The starting design is a nanobody (VHH) modelled against the phosphatase-like domain of a Vibrio beta-lactamase hydrolase-like protein.

Target: MNITKIAENYSVSPQIAVQDIATIKEMGFDGIVCNRPNGEEQGQPLFDELMLEAANQGIDIVAIPMNGPEVTMPMVEQFNQFMQQHQRVLAFCRTGNRSSIIWKAALAVN

Starting design: QVKLQESGGGLVQPGESLTLSCAVSVRDFHLYLMGWYRQAPGKQREMVASISRSGRTYYLDSVKGRFTVSRDNTKNTVKLQMNSLKPEDTAIYYCNAFRLGLSDAKDYWGQGTQVTVSS

Predicted structure:
Amino acid sequence: MNITKIAENYSVSPQIAVQDIATIKEMGFDGIVCNRPNGEEQGQPLFDELMLEAANQGIDIVAIPMNGPEVTMPMVEQFNQFMQQHQRVLAFCRTGNRSSIIWKAALAVN
Amino acid sequence: QVKLQESGGGLVQPGESLTLSCAVSVRDFHLYLMGWYRQAPGKQREMVASISRSGRTYYLDSVKGRFTVSRDNTKNTVKLQMNSLKPEDTAIYYCNAFRLGLSDAKDYWGQGTQVTVSS
Repeated sequence: MNITKIAENYSVSPQIAVQDIATIKEMGFDGIVCNRPNGEEQGQPLFDELMLEAANQGIDIVAIPMNGPEVTMPMVEQFNQFMQQHQRVLAFCRTGNRSSIIWKAALAVN
Repeated sequence: QVKLQESGGGLVQPGESLTLSCAVSVRDFHLYLMGWYRQAPGKQREMVASISRSGRTYYLDSVKGRFTVSRDNTKNTVKLQMNSLKPEDTAIYYCNAFRLGLSDAKDYWGQGTQVTVSS
């Protein structure tokens, strides 16, 4: 896994695998944000597959799918609500870029 | 048209200080997230510091305790105080103004100012 730390409470990565969720829990993350819509790439894990494994590991996960760099207020509100409920969050998309953008957008609304 | 103008870059020795300043010509400056980014040769641009419209700050871990961002909403300026500079801080530093709109974000960049810390 290639994790980039953005802030004490927020890190981003490229696409994760279902088997990575146990490692993410062991690293001390208590929440996961998926910014990648299903079906962007052949062989991409479905969000529901990731959600099932997250439940098995006792780590919370949410989907806030972004089709590109565009961020809407509903996305920001959902993101901020999730961030308020967790202490260390890992977010991912294909490369981590969309996950970085939504974090910047969340800063802007304060 | 929006213009961001950085100033204050230069060549310094390790351990020295610099103050970067950014003059911003936007309407409603007080509603923008203001930020400083840097880009070293061959690397991706990274956020170094930001200050929200409410005054909350963010810092890259490698600069925490050494850099301080501040803003003056009456002069439409943002500053980056850079203390205890290291060769790894060498980069072009860019000012950024960001605001989330109803349908689109406003995301404006300056031309950049070079900071060089001798090794």

Numbering is sequential along each chain, with no antibody scheme, and mutations always refer to the binder. All structures and effects here come from computation, not experiment.

The binder sits against the target's C-terminal helix. Binder L33 and F98 rest on target A108 and its neighbours, while binder Y37, N96 and D107 make polar contacts with target K104. To one side, binder L100 meets target V71 and M73. To the other, binder Y58 hydrogen-bonds to the backbone of target I6.

## Design 1

As a result of S52G/Y58T/F98L/L100H, predicted affinity decreases. No reliable pose emerges. The mutations shrink Y58 and F98, which lay against the target helix, and put a polar ring beside greasy target V71 and M73. Any of these could be responsible.

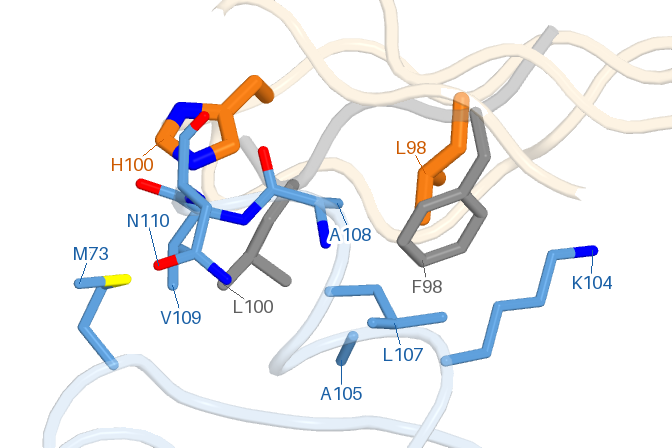
L100H and F98L are overlaid on the earlier pose near target M73, K104 and A108, with old side chains gray, new ones orange and the target blue. Only one of the repeated predictions is pictured each time, with dashes for its possible hydrogen bonds; some don't hold up in repeat predictions, and the text doesn't count them.

## Design 2

F98E seems to diminish affinity in the model, which again finds no dependable pose. This CDR3 ring covered target K104, A105 and A108. Glutamate might pair with lysine, but it is probably a poor substitute over two alanines and the lysine's hydrocarbon stem.

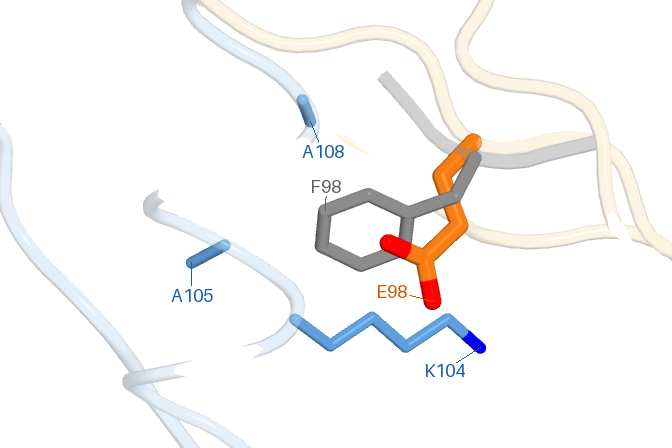
F98E is overlaid on the earlier pose beside target K104, A105 and A108.

## Design 3

The predicted binding call for D104I is a gain. The CDR3 aspartate had no lasting contact, whereas isoleucine settles against target P69, plausibly burying the nonpolar proline ring. Binder Q44 also reaches target T4, while binder Y58 leaves target A7. This becomes the working design.

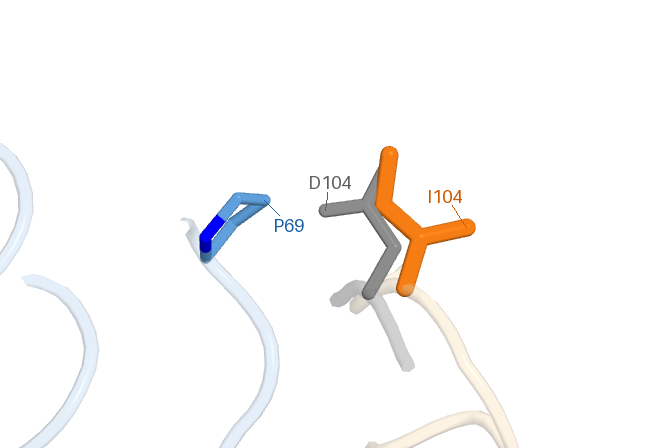
D104I is shown beside target P69, with the old binder overlaid on the new pose.

## Design 4

With S52N, computed affinity increases. The CDR2 serine hydrogen-bonded to the backbone of target N110. Asparagine keeps that bond, adds one to the backbone of target L107 and lies against target A108, although binder S54 loses its bond to target N110. The longer amide appears well suited to the exposed backbone where a helix ends. S52N is carried forward.

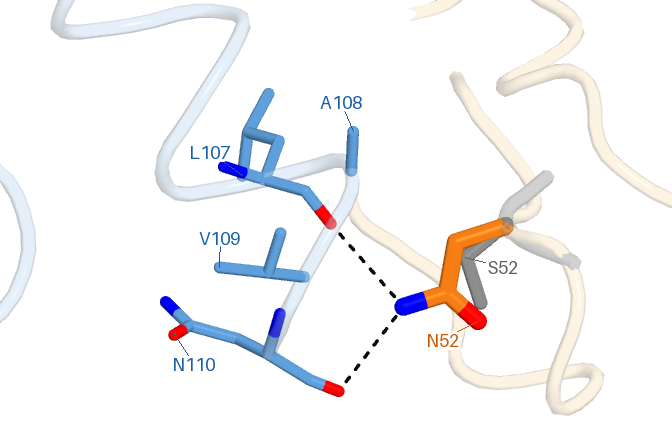
S52N is shown with target L107 through N110.

## Design 5

T57L/L100I/L102R/S103G seems to enhance predicted affinity. In CDR3, I100 keeps the leucine's contacts with target V71 and A105, while G103 forms a backbone-to-backbone hydrogen bond with target V71. Binder A105 gains a similar bond with target P69. Glycine's flexibility may let the two loops pair, but no mutation is isolated, and binder L57 and R102 make no lasting contact. All four join the working design.

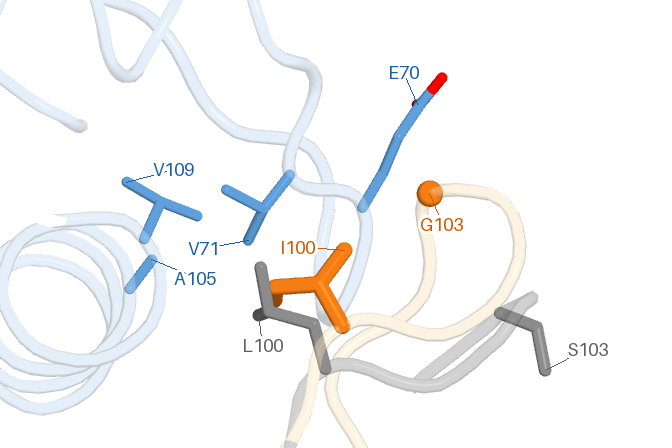
L100I and S103G are shown near target E70, V71 and A105.

## Design 6

The predicted call for F98V/I100L/G101S/G103S is a large loss, with no trustworthy pose. Binder L100 and S103 were tolerated in earlier designs, so suspicion falls on the shortened side chain at 98, though G101S or the combination may matter too.

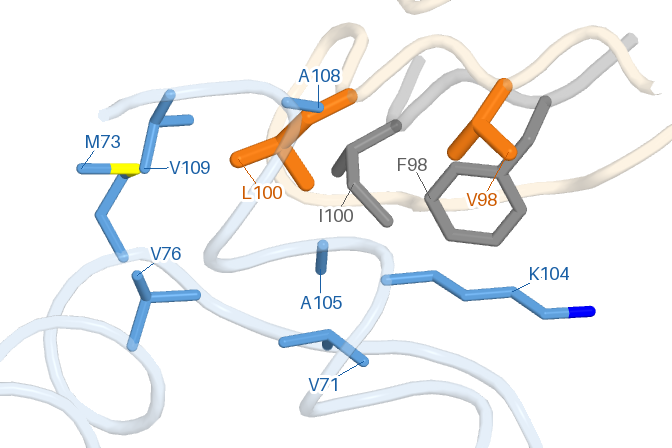
F98V and I100L are shown near target V71, K104, A105 and A108.

## Design 7

After M34L/S50T/S54Y, predicted affinity roughly holds. Binder position 34 stays out of contact, T50 grazes target L107 as serine did, and Y54 only brushes target A108 and V109. Little new surface seems to be buried, and the working design is unchanged.

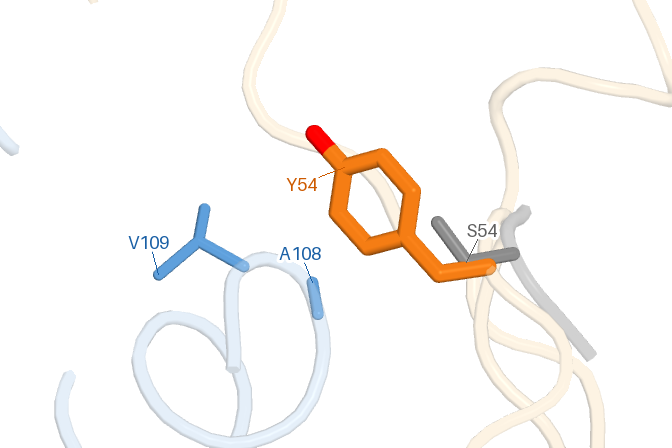
S54Y is shown beside target A108 and V109.

## Design 8

Y58W/F98L/G103F appears to diminish modelled affinity. Binder W58 extends its reach from target W103 to A7 and L107. However, binder L98 keeps only target K104, giving up I101, A105 and A108, and binder F103 loses the backbone bond to target V71. The CDR3 losses probably outweigh the added CDR2 contact.

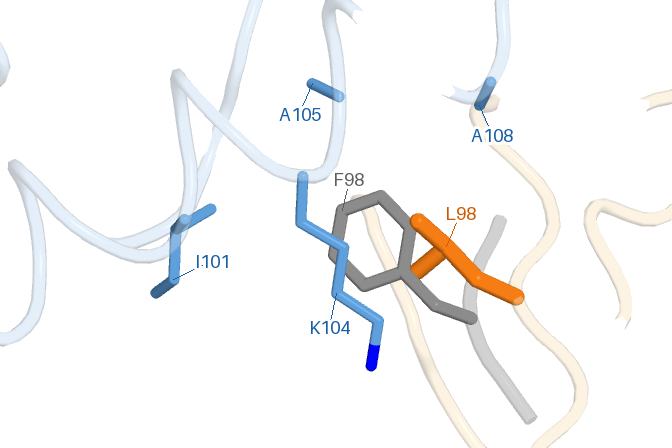
F98L is shown with target I101, K104, A105 and A108.

## Design 9

For S50T/S54Y/Y58E, the predicted call is a gain. Binder E58 gives up the tyrosine's contact with target W103, and T50 and Y54 touch the target only lightly. Elsewhere, binder M47 gains a backbone bond with target I6 and binder A105 meets target I101, while binder Y37 loses its bond to target K104.

Comparison with design 7 points toward Y58E, perhaps by letting the framework approach the target strand, but that design also carried M34L. All three mutations are kept.

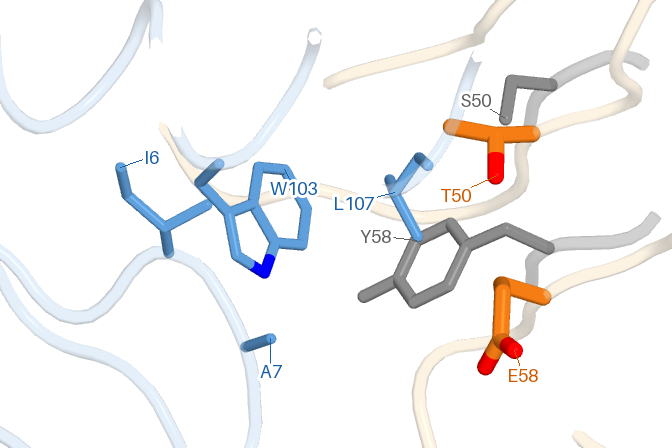
Y58E and S50T are shown near target I6, A7, W103 and L107.

## Design 10

As a result of L33I/T50S/G103S, expected affinity drops sharply, and no convincing pose remains. Binder L33 in CDR1 fitted against target K104, L107 and A108, where isoleucine's earlier branch may fit poorly. G103S could also disturb the loop pairing, so the cause is unresolved.

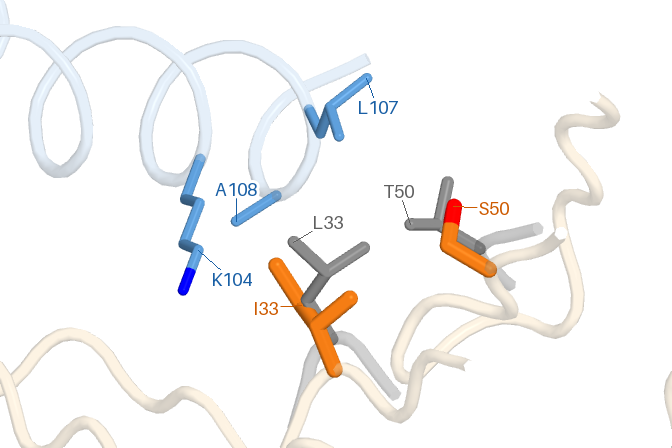
L33I and T50S are shown near target K104, L107 and A108.

## Design 11

R56N/F98S/G103P seems to diminish predicted affinity greatly, leaving the pose uncertain. Serine removes the ring that covered the target helix, and proline restricts the backbone that bonded to target V71. Binder R56, which lay against target N110, is replaced too, so the effects cannot be separated.

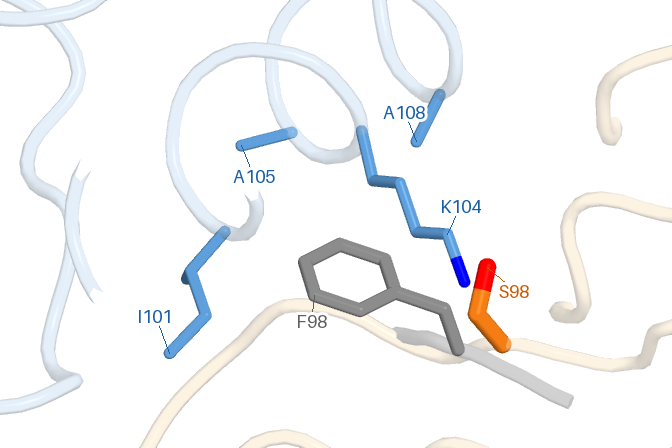
F98S is shown with target I101, K104, A105 and A108.

## Design 12

The computed call for I100G is a large loss. Isoleucine bridged target V71 and A105, and glycine holds neither. Binder I104 also loses target E70, binder A105 loses target I101, and binder M47 loses its bond to target I6. This nonpolar side chain apparently helps seat the wider interface.

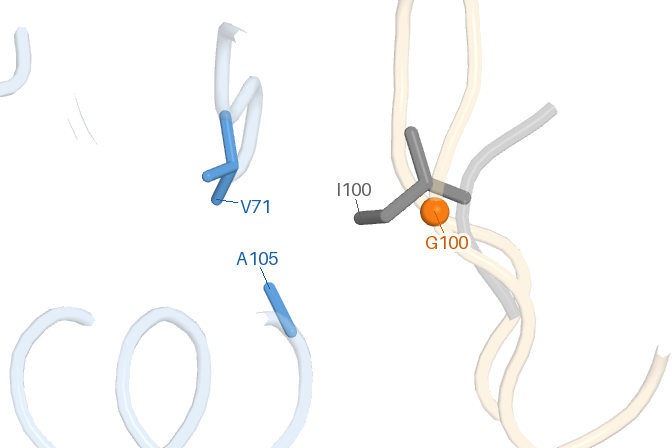
I100G is shown beside target V71 and A105.

## Design 13

With R56S/F98I/G103S/A105I, predicted affinity falls steeply, and the model cannot place the binder reliably. Besides removing the ring at 98, this design enlarges binder A105, which sat against target I101 and bonded to the backbone of target P69. Crowding there is possible but not established.

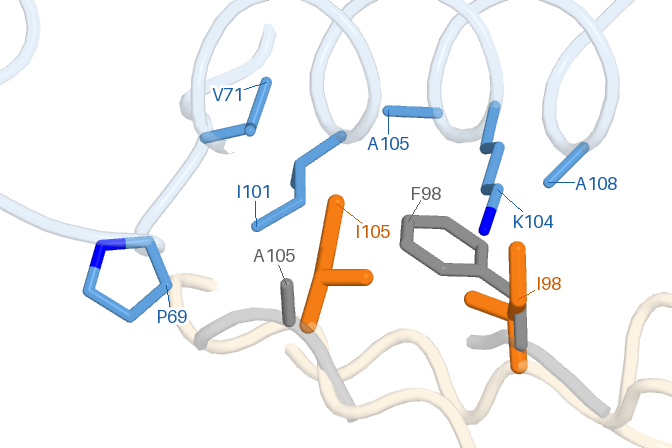
F98I and A105I are shown near target P69, I101, K104 and A108.

## Design 14

M34L/R56S/G101L seems to enhance computed affinity. Binder L34 and L101 make no lasting target contact, and S56 only skims target N110, where arginine rested. The contacts do not explain the gain. This becomes the working design.

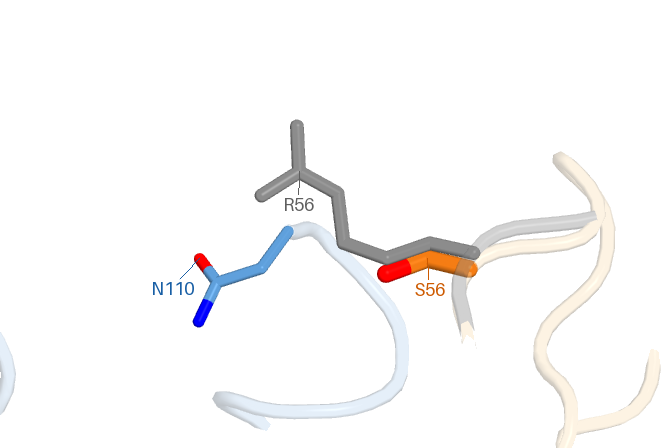
R56S is shown beside target N110.

## Design 15

The predicted call for N52Q/R53Y/F98S/G103K is a large loss, without a credible pose. Glutamine may overshoot the target backbone that binder N52 bonded to. The design also gives up F98 and G103, both in contact with the target, so no single mutation can be blamed.

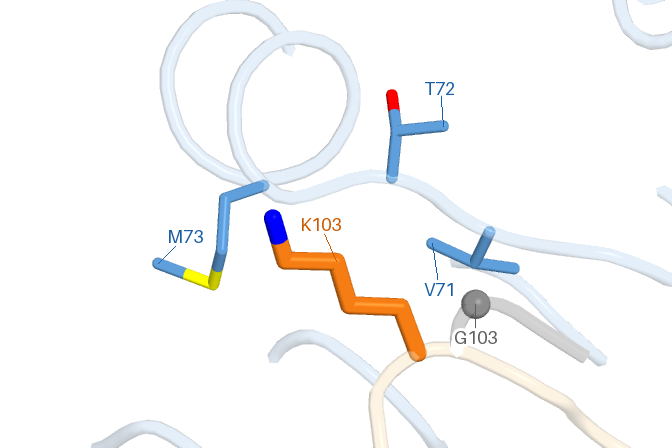
G103K is shown near target V71, T72 and M73.

## Design 16

As a result of T50I/Y54F/I104L, modelled affinity decreases. Binder L104 keeps target P69 and E70, I50 presses against target L107, and F54 shifts from target V109 to N110. Binder N52 loses its contact with target A108 and its bond to N110, suggesting that the CDR2 changes unsettle it.

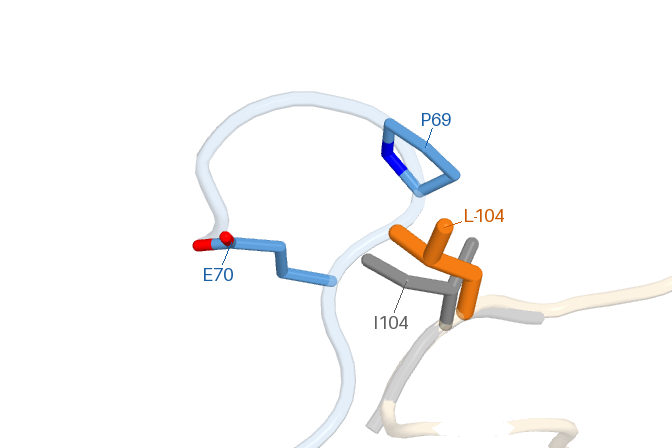
I104L is shown with target P69 and E70.

## Design 17

N96A seems to diminish predicted affinity. The asparagine, at the base of CDR3, hydrogen-bonded to target K104. Alanine cannot do so and makes no replacement contact, which likely leaves the lysine's charge less well satisfied.

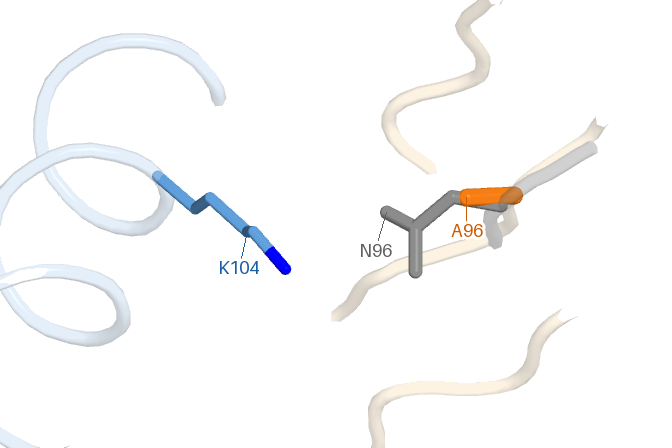
N96A is shown beside target K104.

## Design 18

The predicted call for L33S is a large loss. Leucine covered target K104, L107 and A108, whereas serine hardly reaches A108. Binder N52 also loses its bond to target N110, and binder A105 leaves target I101. A small polar residue appears unable to fill this nonpolar patch.

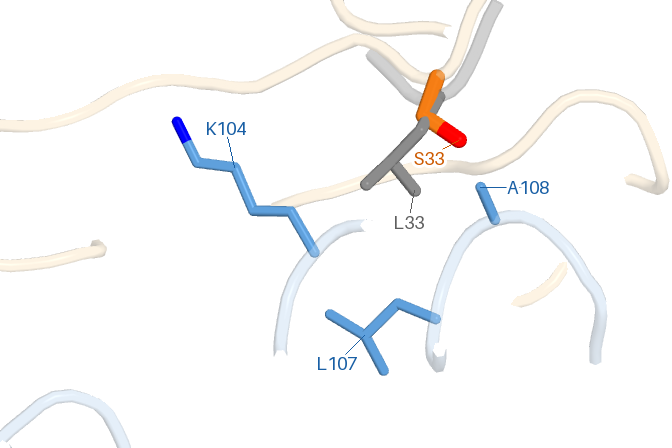
L33S is shown with target K104, L107 and A108.

## The final design

Design 14 is the best overall, with a confidently modelled interface and predicted binding far better than at the start.

Final design: QVKLQESGGGLVQPGESLTLSCAVSVRDFHLYLLGWYRQAPGKQREMVATINRYGSLEYLDSVKGRFTVSRDNTKNTVKLQMNSLKPEDTAIYYCNAFRILRGIAKDYWGQGTQVTVSS

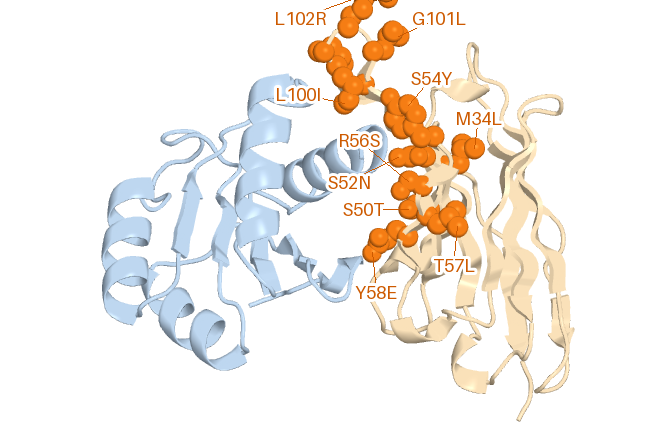
The final complex shows the target in pale blue, the binder in pale orange and side chains changed from the start as orange spheres.

The predictions favor nonpolar cover for the target helix and adjacent loop: binder L33 over target K104, L107 and A108, binder F98 over target I101, K104 and A105, and binder I100 between target V71 and A105. Binder I104 adds a nonpolar partner for target P69.

They also favor well-placed polar contacts. Target K104 takes a hydrogen bond from binder N96 and a salt bridge from binder D107, and binder N52 bonds to the backbone at the helix end. Small binder G103 and A105 pair with the backbone of target V71 and P69, although their individual contributions are untested.

The changes to avoid, by these predictions, are shrinking binder L33 or I100, removing the amide of N96, and replacing F98. Every design lacking that phenylalanine fares worse, though only F98E tests the position alone.